Designing a nanobody against a Nocardioides DUF4242 protein

The starting design was a 122-residue nanobody that sat against its target, a DUF4242 domain-containing protein from Nocardioides, mainly through CDR2 and CDR3. Nothing was measured in a laboratory: every structure and every outcome here was a computed prediction.

Target sequence: MSRGLPDSDRPGPPYVPRIDTIREHQVFLVERYQPGATLADVRASVARLDALRSQHGTVRHVSSTLVPREEAVFALFVADSVDAVIRLNRAAGLQVDRVVTGVYLTAGAHVEGVP

Starting nanobody: QVQLQESGGGLVQAGGSLRLSCAASGRTLSDWQAGWFRQAPGKEREFVAAVNWNGRRTYNADSVKGRFTISRDNAKNTVSLQMNSLKPEDTAVYYCAADIVFLDNGPYAEYWGQGTQVTVSS

Folding the sequences together gives this model.
């Protein structure tokens, strides 16, 4: 048994931990490998996530991006943990192929529009 | 609730081949990445291979790349691992896994089979 799969807040060394010197939110980028996905499919996925918002108060869906050339949808979340992200997506019946942590920035050196 | 049942393990000479199969019941695999992990005595369980929900994208650990081929058959609700050019280092208990998600610190799986022993003699 792996060490239980801690929802590890110990990512490997190649990525940067939270940076205190800029405005940032810990974000989680979910990848869904979905050949042939359409905007209608993405809209449906967003509606399912929104419908579950009150039941999953430690995670919030920020955006979803359809990238047809990658045959993928990338969905961005702000959350307390990767487990919260996975649970919301599973409850919505949505595929979760990969989740990576990151820091979301908008114009300039600071994050805007990300709660 | 999904149950995963492995088959196809056994004893094989180095250089030989085995094919593992994993049948799922209770729920379809068709929404999930599925695959195989292994654990040798005294070592941590390690990722071997995974295949995405529709079979078009596969992932292999570097140690098995070129030798192992993963596939799935959603109509039969199975995932299989063809293991060629086996080495003594491949000796381990092989576990079928489902709902595999790749995380920053490595792949995670929600559902596990009981494991099947593969022993490669030199």
């Amino acid at each position: 048994m792996s060490r239980g799969l801690p929802d590890s807040d110990r990512p490997g060394p190649p990525y940067v931990p939270r940076i205190d010197t800029i405005r940032e939110h810990q974000v989680f980028l979910v990848e869904r490998y979905q050949p042939g996905a359409t905007l209608a499919d993405v809209r449906a996925s967003v509606a399912r996530l929104d419908a579950l918002r009150s039941q999953h108060g430690t995670v919030r869906h920020v955006s979803s991006t359809l990238v047809p050339r990658e045959e993928a949808v990338f969905a961005l979340f702000v959350a307390d943990s990767v487990d919260a992200v996975i649970r919301l997506n599973r409850a919505a019946g949505l595929q979760v192929d990969r989740v990576v942590t990151g820091v979301y920035l908008t114009a300039g050196a600071h994050v805007e529009g990300v709660p | 609730q999904v149950q995963l049942q492995e088959s196809g393990g056994g004893l094989v000479q180095a250089g030989g081949s085995l094919r593992l199969s994993c049948a799922a019941s209770g729920r379809t695999l068709s929404d999930w990445q599925a695959g195989w992990f292994r654990q040798a005595p005294g070592k941590e369980r390690e990722f071997v291979a995974a295949v995405n929900w529709n079979g078009r994208r596969t992932y292999n650990a570097d140690s098995v790349k070129g030798r192992f081929t993963i596939s799935r058959d959603n109509a039969k609700n199975t995932v299989s691992l063809q293991m060629n050019s086996l080495k003594p280092e491949d000796t381990a208990v092989y576990y079928c896994a489902a709902d595999i998600v790749f995380l920053d610190n490595g792949p995670y799986a929600e559902y596990w089979g009981q494991g099947t022993q593969v022993t490669v003699s030199s």

Residues are numbered sequentially along each chain, not by an antibody scheme. CDR3 ran alongside a target strand, where the binder's Phe102 made backbone hydrogen bonds with target Asp97 and Val99. Around it, binder Val101 rested on target Val96, binder Leu103 on target Val99, and binder Asp104 hydrogen-bonded to target Thr101. The binder's Asp99 and Glu110 formed salt bridges with Arg90 on a target helix. In CDR2, Asn52, Trp53 and Arg57 gathered around target Tyr33, while Gln33 of CDR1 reached the backbone of target Asp97. Each step mutated the best design so far, called the template.

1. For the N52S variant, the predicted affinity improved greatly. Asn52 in CDR2 had packed against target Tyr33, and serine kept that contact. The smaller side chain may have fitted more comfortably beside the ring, although the contacts alone did not explain so large a gain. This variant became the template.

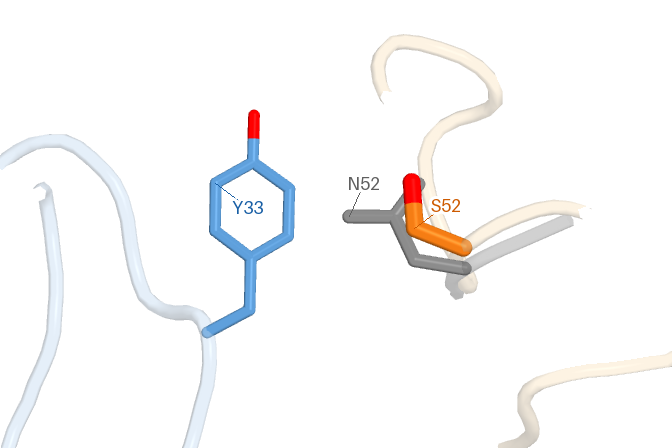
N52S beside target Tyr33, with the old side chain in gray, the new one in orange and the target in blue. Only one of the repeated predictions is pictured each time, with dashes for its possible hydrogen bonds; a bond that most other predictions lack is treated as absent in the text.

2. The model suggested that V101N left affinity far lower than before. Val101 in CDR3 had lain against target Val96 and Arg98, and with asparagine the nanobody could not be placed reliably. A polar amide probably suited this greasy contact poorly. The template kept its valine.

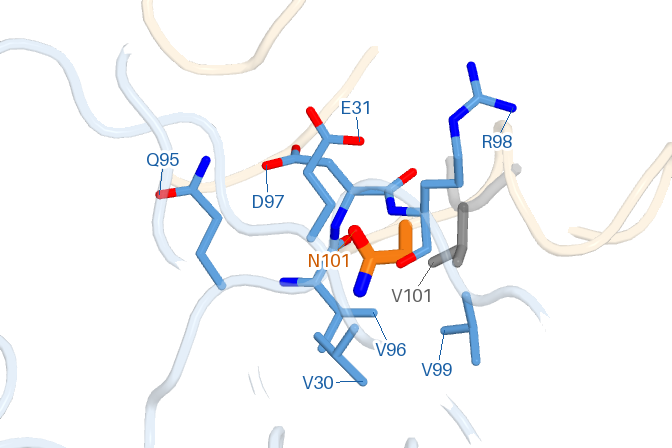
V101N overlaid on the template's pose, near target Val96, Asp97 and Arg98.

3. With V101Y/F102S/D104P applied, predicted binding was sharply reduced. These CDR3 residues had followed the target from Val96 to Thr101, with the Phe102 ring against target Arg98. The variant had no dependable pose and was dropped. Crowding by tyrosine, loss of the phenyl ring or a proline kink could each have been responsible.

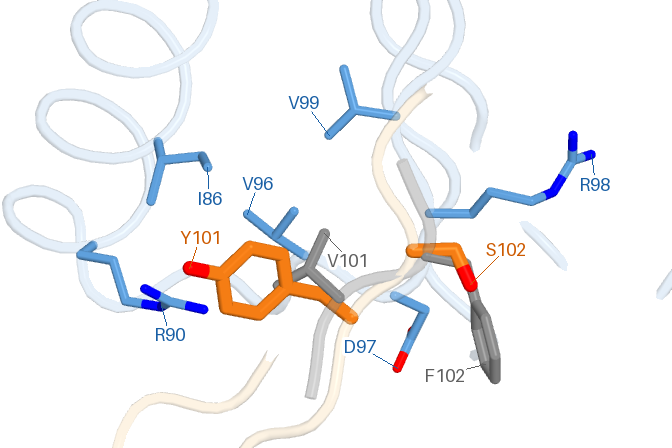
V101Y and F102S, with target Val96, Asp97, Arg98 and Val99.

4. It seemed from the prediction that N54V/R57I left affinity much lower. In CDR2, Asn54 had only grazed target Tyr33 and Pro35, but Arg57 had formed a salt bridge with target Glu31, lain on Tyr33 and hydrogen-bonded to the Glu70 backbone. No convincing complex emerged. Isoleucine cannot make those polar contacts, a plausible cause, though the mutations were not separated.

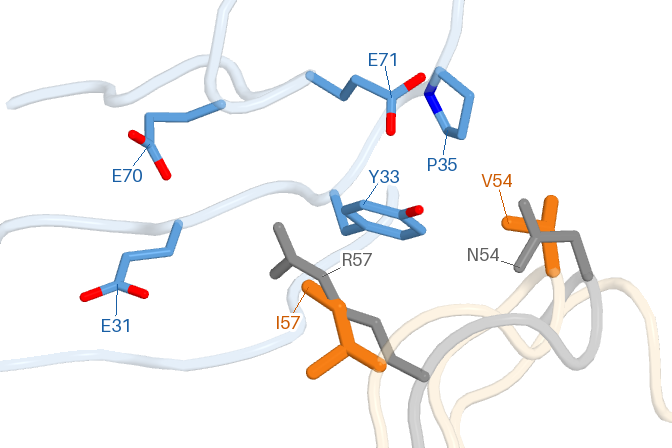
R57I and N54V, with target Glu31, Tyr33, Pro35 and Glu70.

5. The R56G/I100S/E110N form was predicted to grip the target far less tightly. Binder Arg56 had rested on target Pro35, binder Ile100 had brushed target Val96 and Asp97, and binder Glu110 had paired with target Arg90. The variant's placement was uncertain. Losing the charge pair may have hurt, as may loosening the loops with glycine and serine.

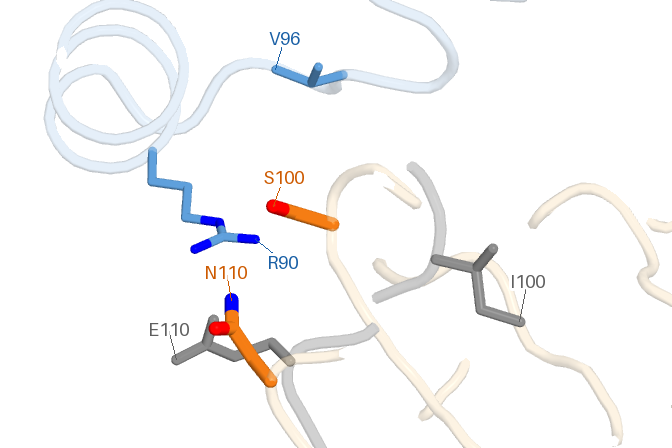
E110N and I100S overlaid on the template's pose, with target Arg90 and Val96.

6. For the N54K/R57N variant, computed affinity declined steeply. Binder Arg57, with its hold on target Glu31, Tyr33 and Glu70, was again replaced, and no trustworthy pose remained. Asparagine is polar but short and uncharged, and a lysine at the peripheral position 54 apparently could not make up for it.

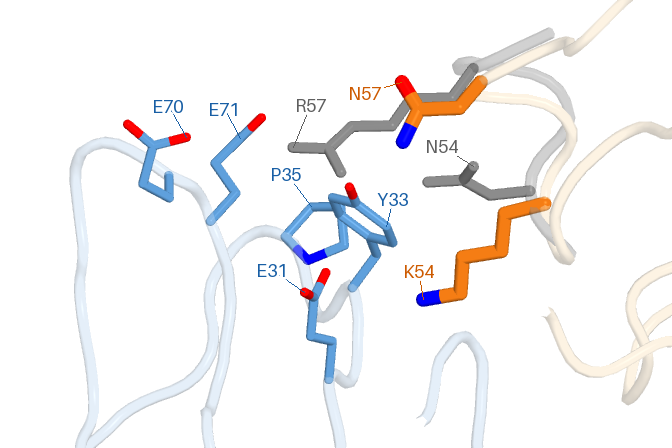
R57N and N54K, with target Glu31, Tyr33, Glu70 and Glu71.

7. The model suggested that R56P/R57K/L103K left affinity far below the template's. The original residues had touched target Pro35, the Glu31 region and Val99, respectively, and their replacements could not be located with confidence. Keeping a positive charge at binder position 57 did not save the combination, which also constrained CDR2 with proline and put a charge where leucine had met a hydrophobic surface.

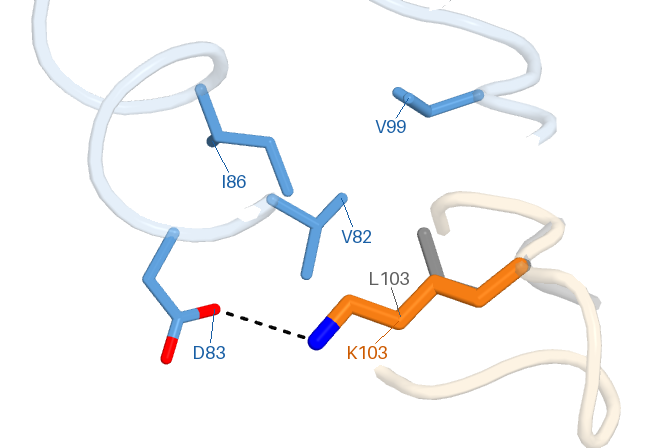
L103K, with target Val82, Asp83, Ile86 and Val99.

8. With L103A/D104N/Y108G applied, modelled binding was greatly reduced. Binder Ala103 only skimmed target Val82 and Val99, and Gly108 lost the tyrosine's faint contact with target Arg90. Binder Asn104 kept the hydrogen bonds to target Thr101, and Val101 even gained packing on target Ile86. Lost bulk at 103 was one possible cause, alongside the lost charge at 104 and a more flexible loop. The template still carried N52S alone.

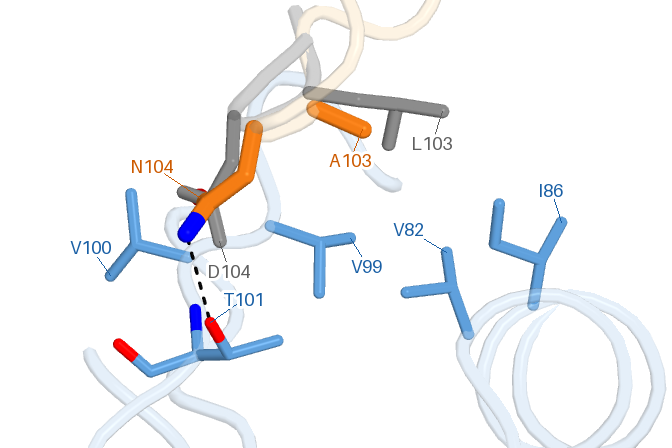
D104N and L103A, with target Val82, Ile86, Val99 and Thr101.

9. It seemed that N54D/L103I/Y108E left predicted affinity higher. Binder Asp54 hydrogen-bonded to and packed against target Tyr33, which asparagine had hardly reached. Binder Trp53 also gained packing on that ring, as did Val101 on target Ile86. Against this, Ile103 touched the target only lightly, Glu108 sat near the like charge of target Asp83, and Asp104 lost contact with target Val100. A closer fit around Tyr33 may have outweighed those costs. All three mutations entered the template.

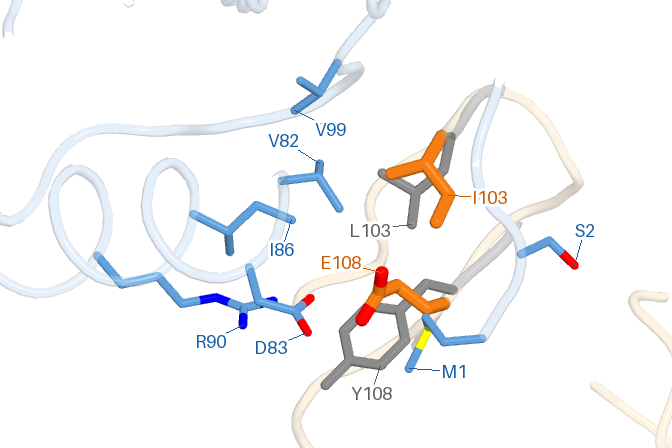
L103I and Y108E, with target Val82, Asp83, Ile86, Arg90 and Val99.

10. The R57H form was expected to grip the target less tightly. In this template, binder Arg57 had paired with target Glu71 and bonded to the Glu70 backbone. Histidine stayed on target Tyr33 and added a hydrogen bond to it, but reached neither glutamate, and binder Arg56 slipped off target Pro35. This single mutation suggested that arginine's length and charge mattered beyond its packing.

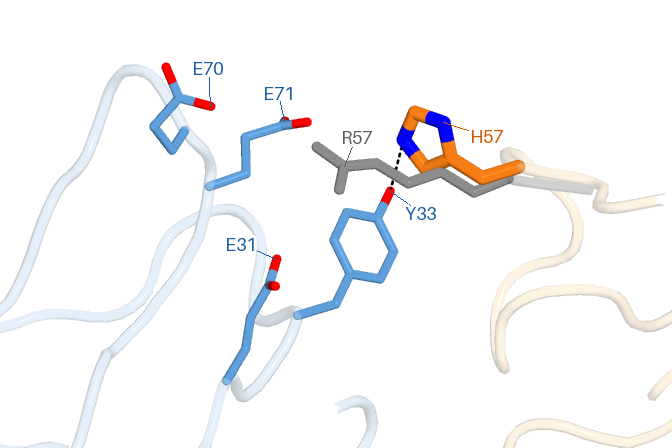
R57H, with target Glu31, Tyr33, Glu70 and Glu71.

11. For the F102P variant, predicted affinity fell a long way. Binder Phe102 had paired its backbone with target Asp97 and Val99 and laid its ring on Arg98, whereas the variant found no reliable pose. Proline lacks both the aromatic ring and the backbone amide hydrogen, so it probably undermined packing and strand pairing together.

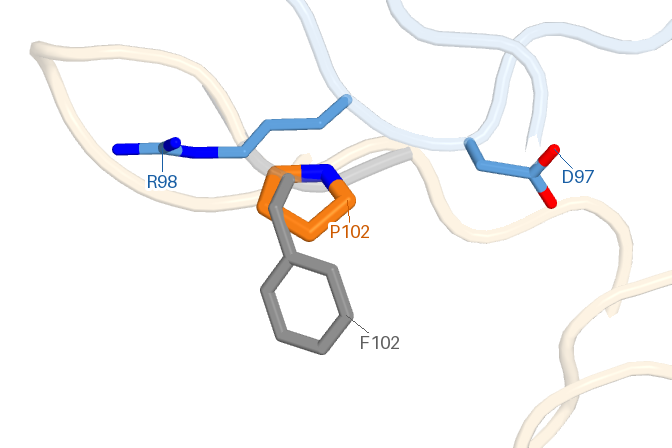
F102P, with target Asp97 and Arg98.

12. The model suggested that R57Y/D104E left affinity lower than before. Binder Tyr57 kept the packing on target Tyr33 but lost the links to Glu70 and Glu71, and binder Arg56 again left target Pro35. Binder Glu104 gave up the hydrogen bonds to target Thr101, perhaps because it was too long despite having the same charge. Either mutation could have explained the decline.

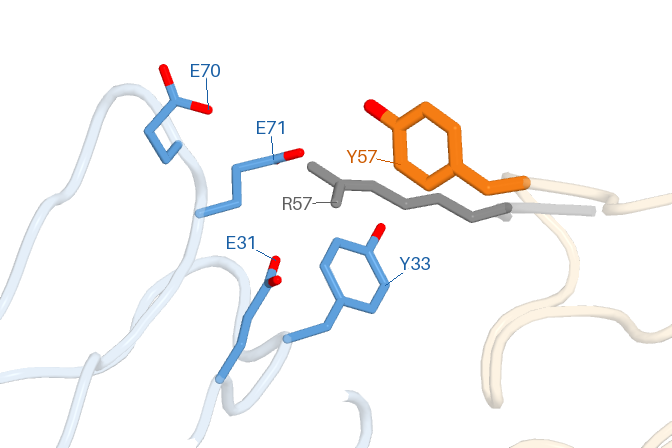
R57Y, with target Glu31, Tyr33, Glu70 and Glu71.

13. With N105L applied, computed binding was much reduced. Asn105 in CDR3 had made no consistent contact with the target, yet the variant could not be positioned with any certainty. The contacts did not explain this, though asparagine may have helped the loop hold its shape.

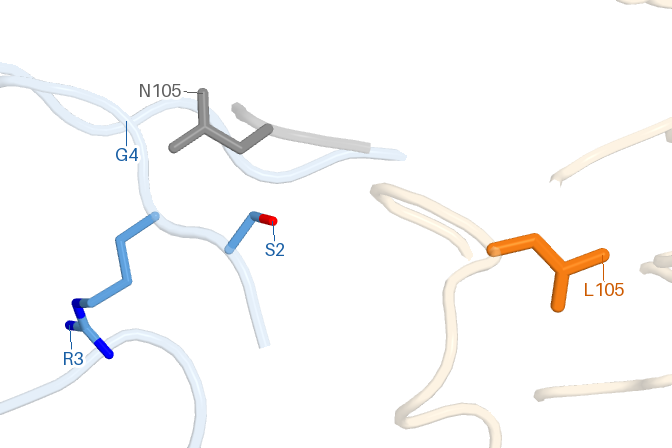
N105L overlaid on the template's pose, with target Ser2, Arg3 and Gly4.

14. It appeared that I100Y left modelled affinity far lower. Binder Ile100 had made only glancing contact with target Val96 and Asp97, and tyrosine yielded no credible complex. There may have been too little room for a large ring just before the strand-pairing stretch of CDR3.

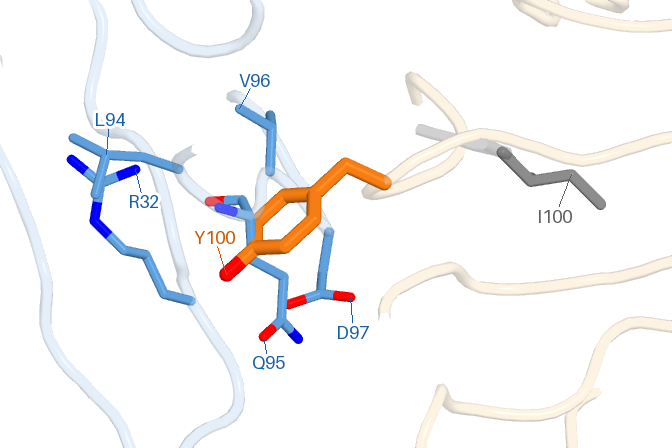
I100Y overlaid on the template's pose, with target Gln95, Val96 and Asp97.

15. The R56K/F102P/E108R form was predicted to hold the target much less tightly. Binder Arg108 turned the like-charge encounter with target Asp83 into a salt bridge. However, the pose shifted, binder Lys56 lost the arginine's bonds to target Tyr33 and Glu71 and its packing on Pro35, and binder Pro102 lost the backbone bond to target Asp97 while keeping that to Val99. Step 11 made proline the likeliest cause, and the value of Arg108 remained unknown. The template was unchanged.

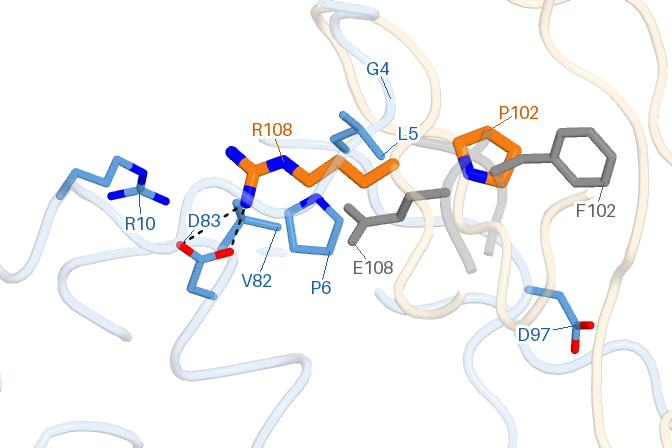
F102P and E108R, with target residues including Val82, Asp83 and Asp97.

16. For the I100V/P107Q variant, predicted affinity improved. Binder Val100 brushed target Val96 and Asp97 just as isoleucine had, and position 107 still made no steady contact. Elsewhere, binder Ile103 gained packing on target Ile86, and Asp104 a backbone hydrogen bond with target Val99. Binder Arg56 lost contact with target Pro35, and Val101 with target Ile86 and Arg98. Either mutation may have let CDR3 settle better along the strand, and both joined the template.

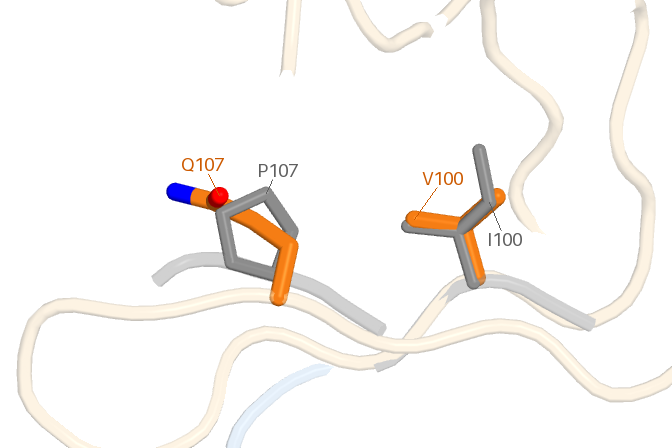
I100V and P107Q, with no target residue near enough to be drawn.

17. The model suggested that R57V/F102K/D104Y left affinity far lower than before. Binder Arg57 had by now bridged to target Glu31 and Glu71, while Phe102 and Asp104 had held the target strand. The variant lacked a well-defined pose and was discarded. It probably disturbed both regions at once, removing charge from CDR2 and bringing a lysine near the positive target Arg98.

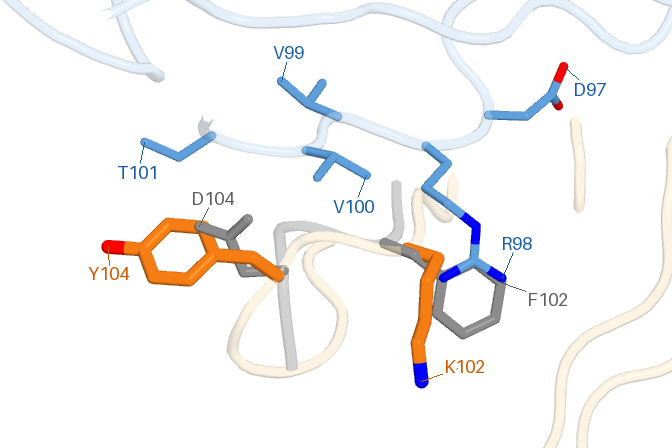
D104Y and F102K overlaid on the template's pose, along target Asp97 to Thr101.

18. With D99L applied, binding was predicted to be greatly reduced. Binder Asp99 had held target Arg90 through a salt bridge and a backbone hydrogen bond, and leucine left the placement unresolved. Leucine cannot pair with arginine, so the lost charge was a likely explanation. The template kept its aspartate.

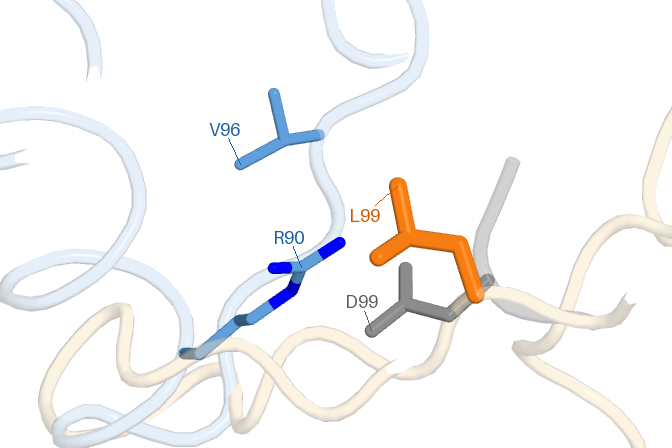
D99L overlaid on the template's pose, with target Arg90 and Val96.

The best design overall came from step 16 and carried N52S/N54D/I100V/L103I/P107Q/Y108E. Its predicted binding was far better than that of the starting nanobody, and its interface was modelled with confidence.

Final nanobody: QVQLQESGGGLVQAGGSLRLSCAASGRTLSDWQAGWFRQAPGKEREFVAAVSWDGRRTYNADSVKGRFTISRDNAKNTVSLQMNSLKPEDTAVYYCAADVVFIDNGQEAEYWGQGTQVTVSS

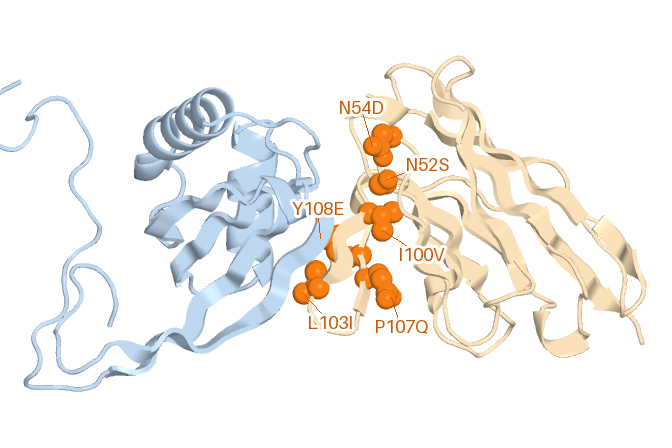
The whole final complex, with the target in pale blue, the binder in pale orange and the side chains that differ from the start as orange spheres.

The predictions favored a binder that held three parts of this target. The first was target Tyr33 and the nearby Glu31, Glu70 and Glu71. Here CDR2 did best with a small serine at 52 and a long, positive arginine at 57. Trp53, Asp54 and Arg56 completed the cluster around the ring, although their contributions were never isolated.

The second was the target strand from Asp97 to Thr101 and the hydrophobic surface beside it. The favored CDR3 had a nonpolar valine at 101, a phenylalanine at 102 with its backbone free to pair, a branched hydrophobic residue at 103 facing target Val82 and Ile86, and a short, hydrogen-bonding aspartate at 104. The third was target Arg90, which was best met with acidic side chains: binder Asp99, supported in the final complex by Glu108 and Glu110.

The predictions argued against proline at binder position 102, a polar amide at 101, a bulky ring at 100, and giving up Arg57 or Asp99. They also favored keeping Asn105 over leucine, so a CDR3 residue that made no steady contact was not necessarily free to change.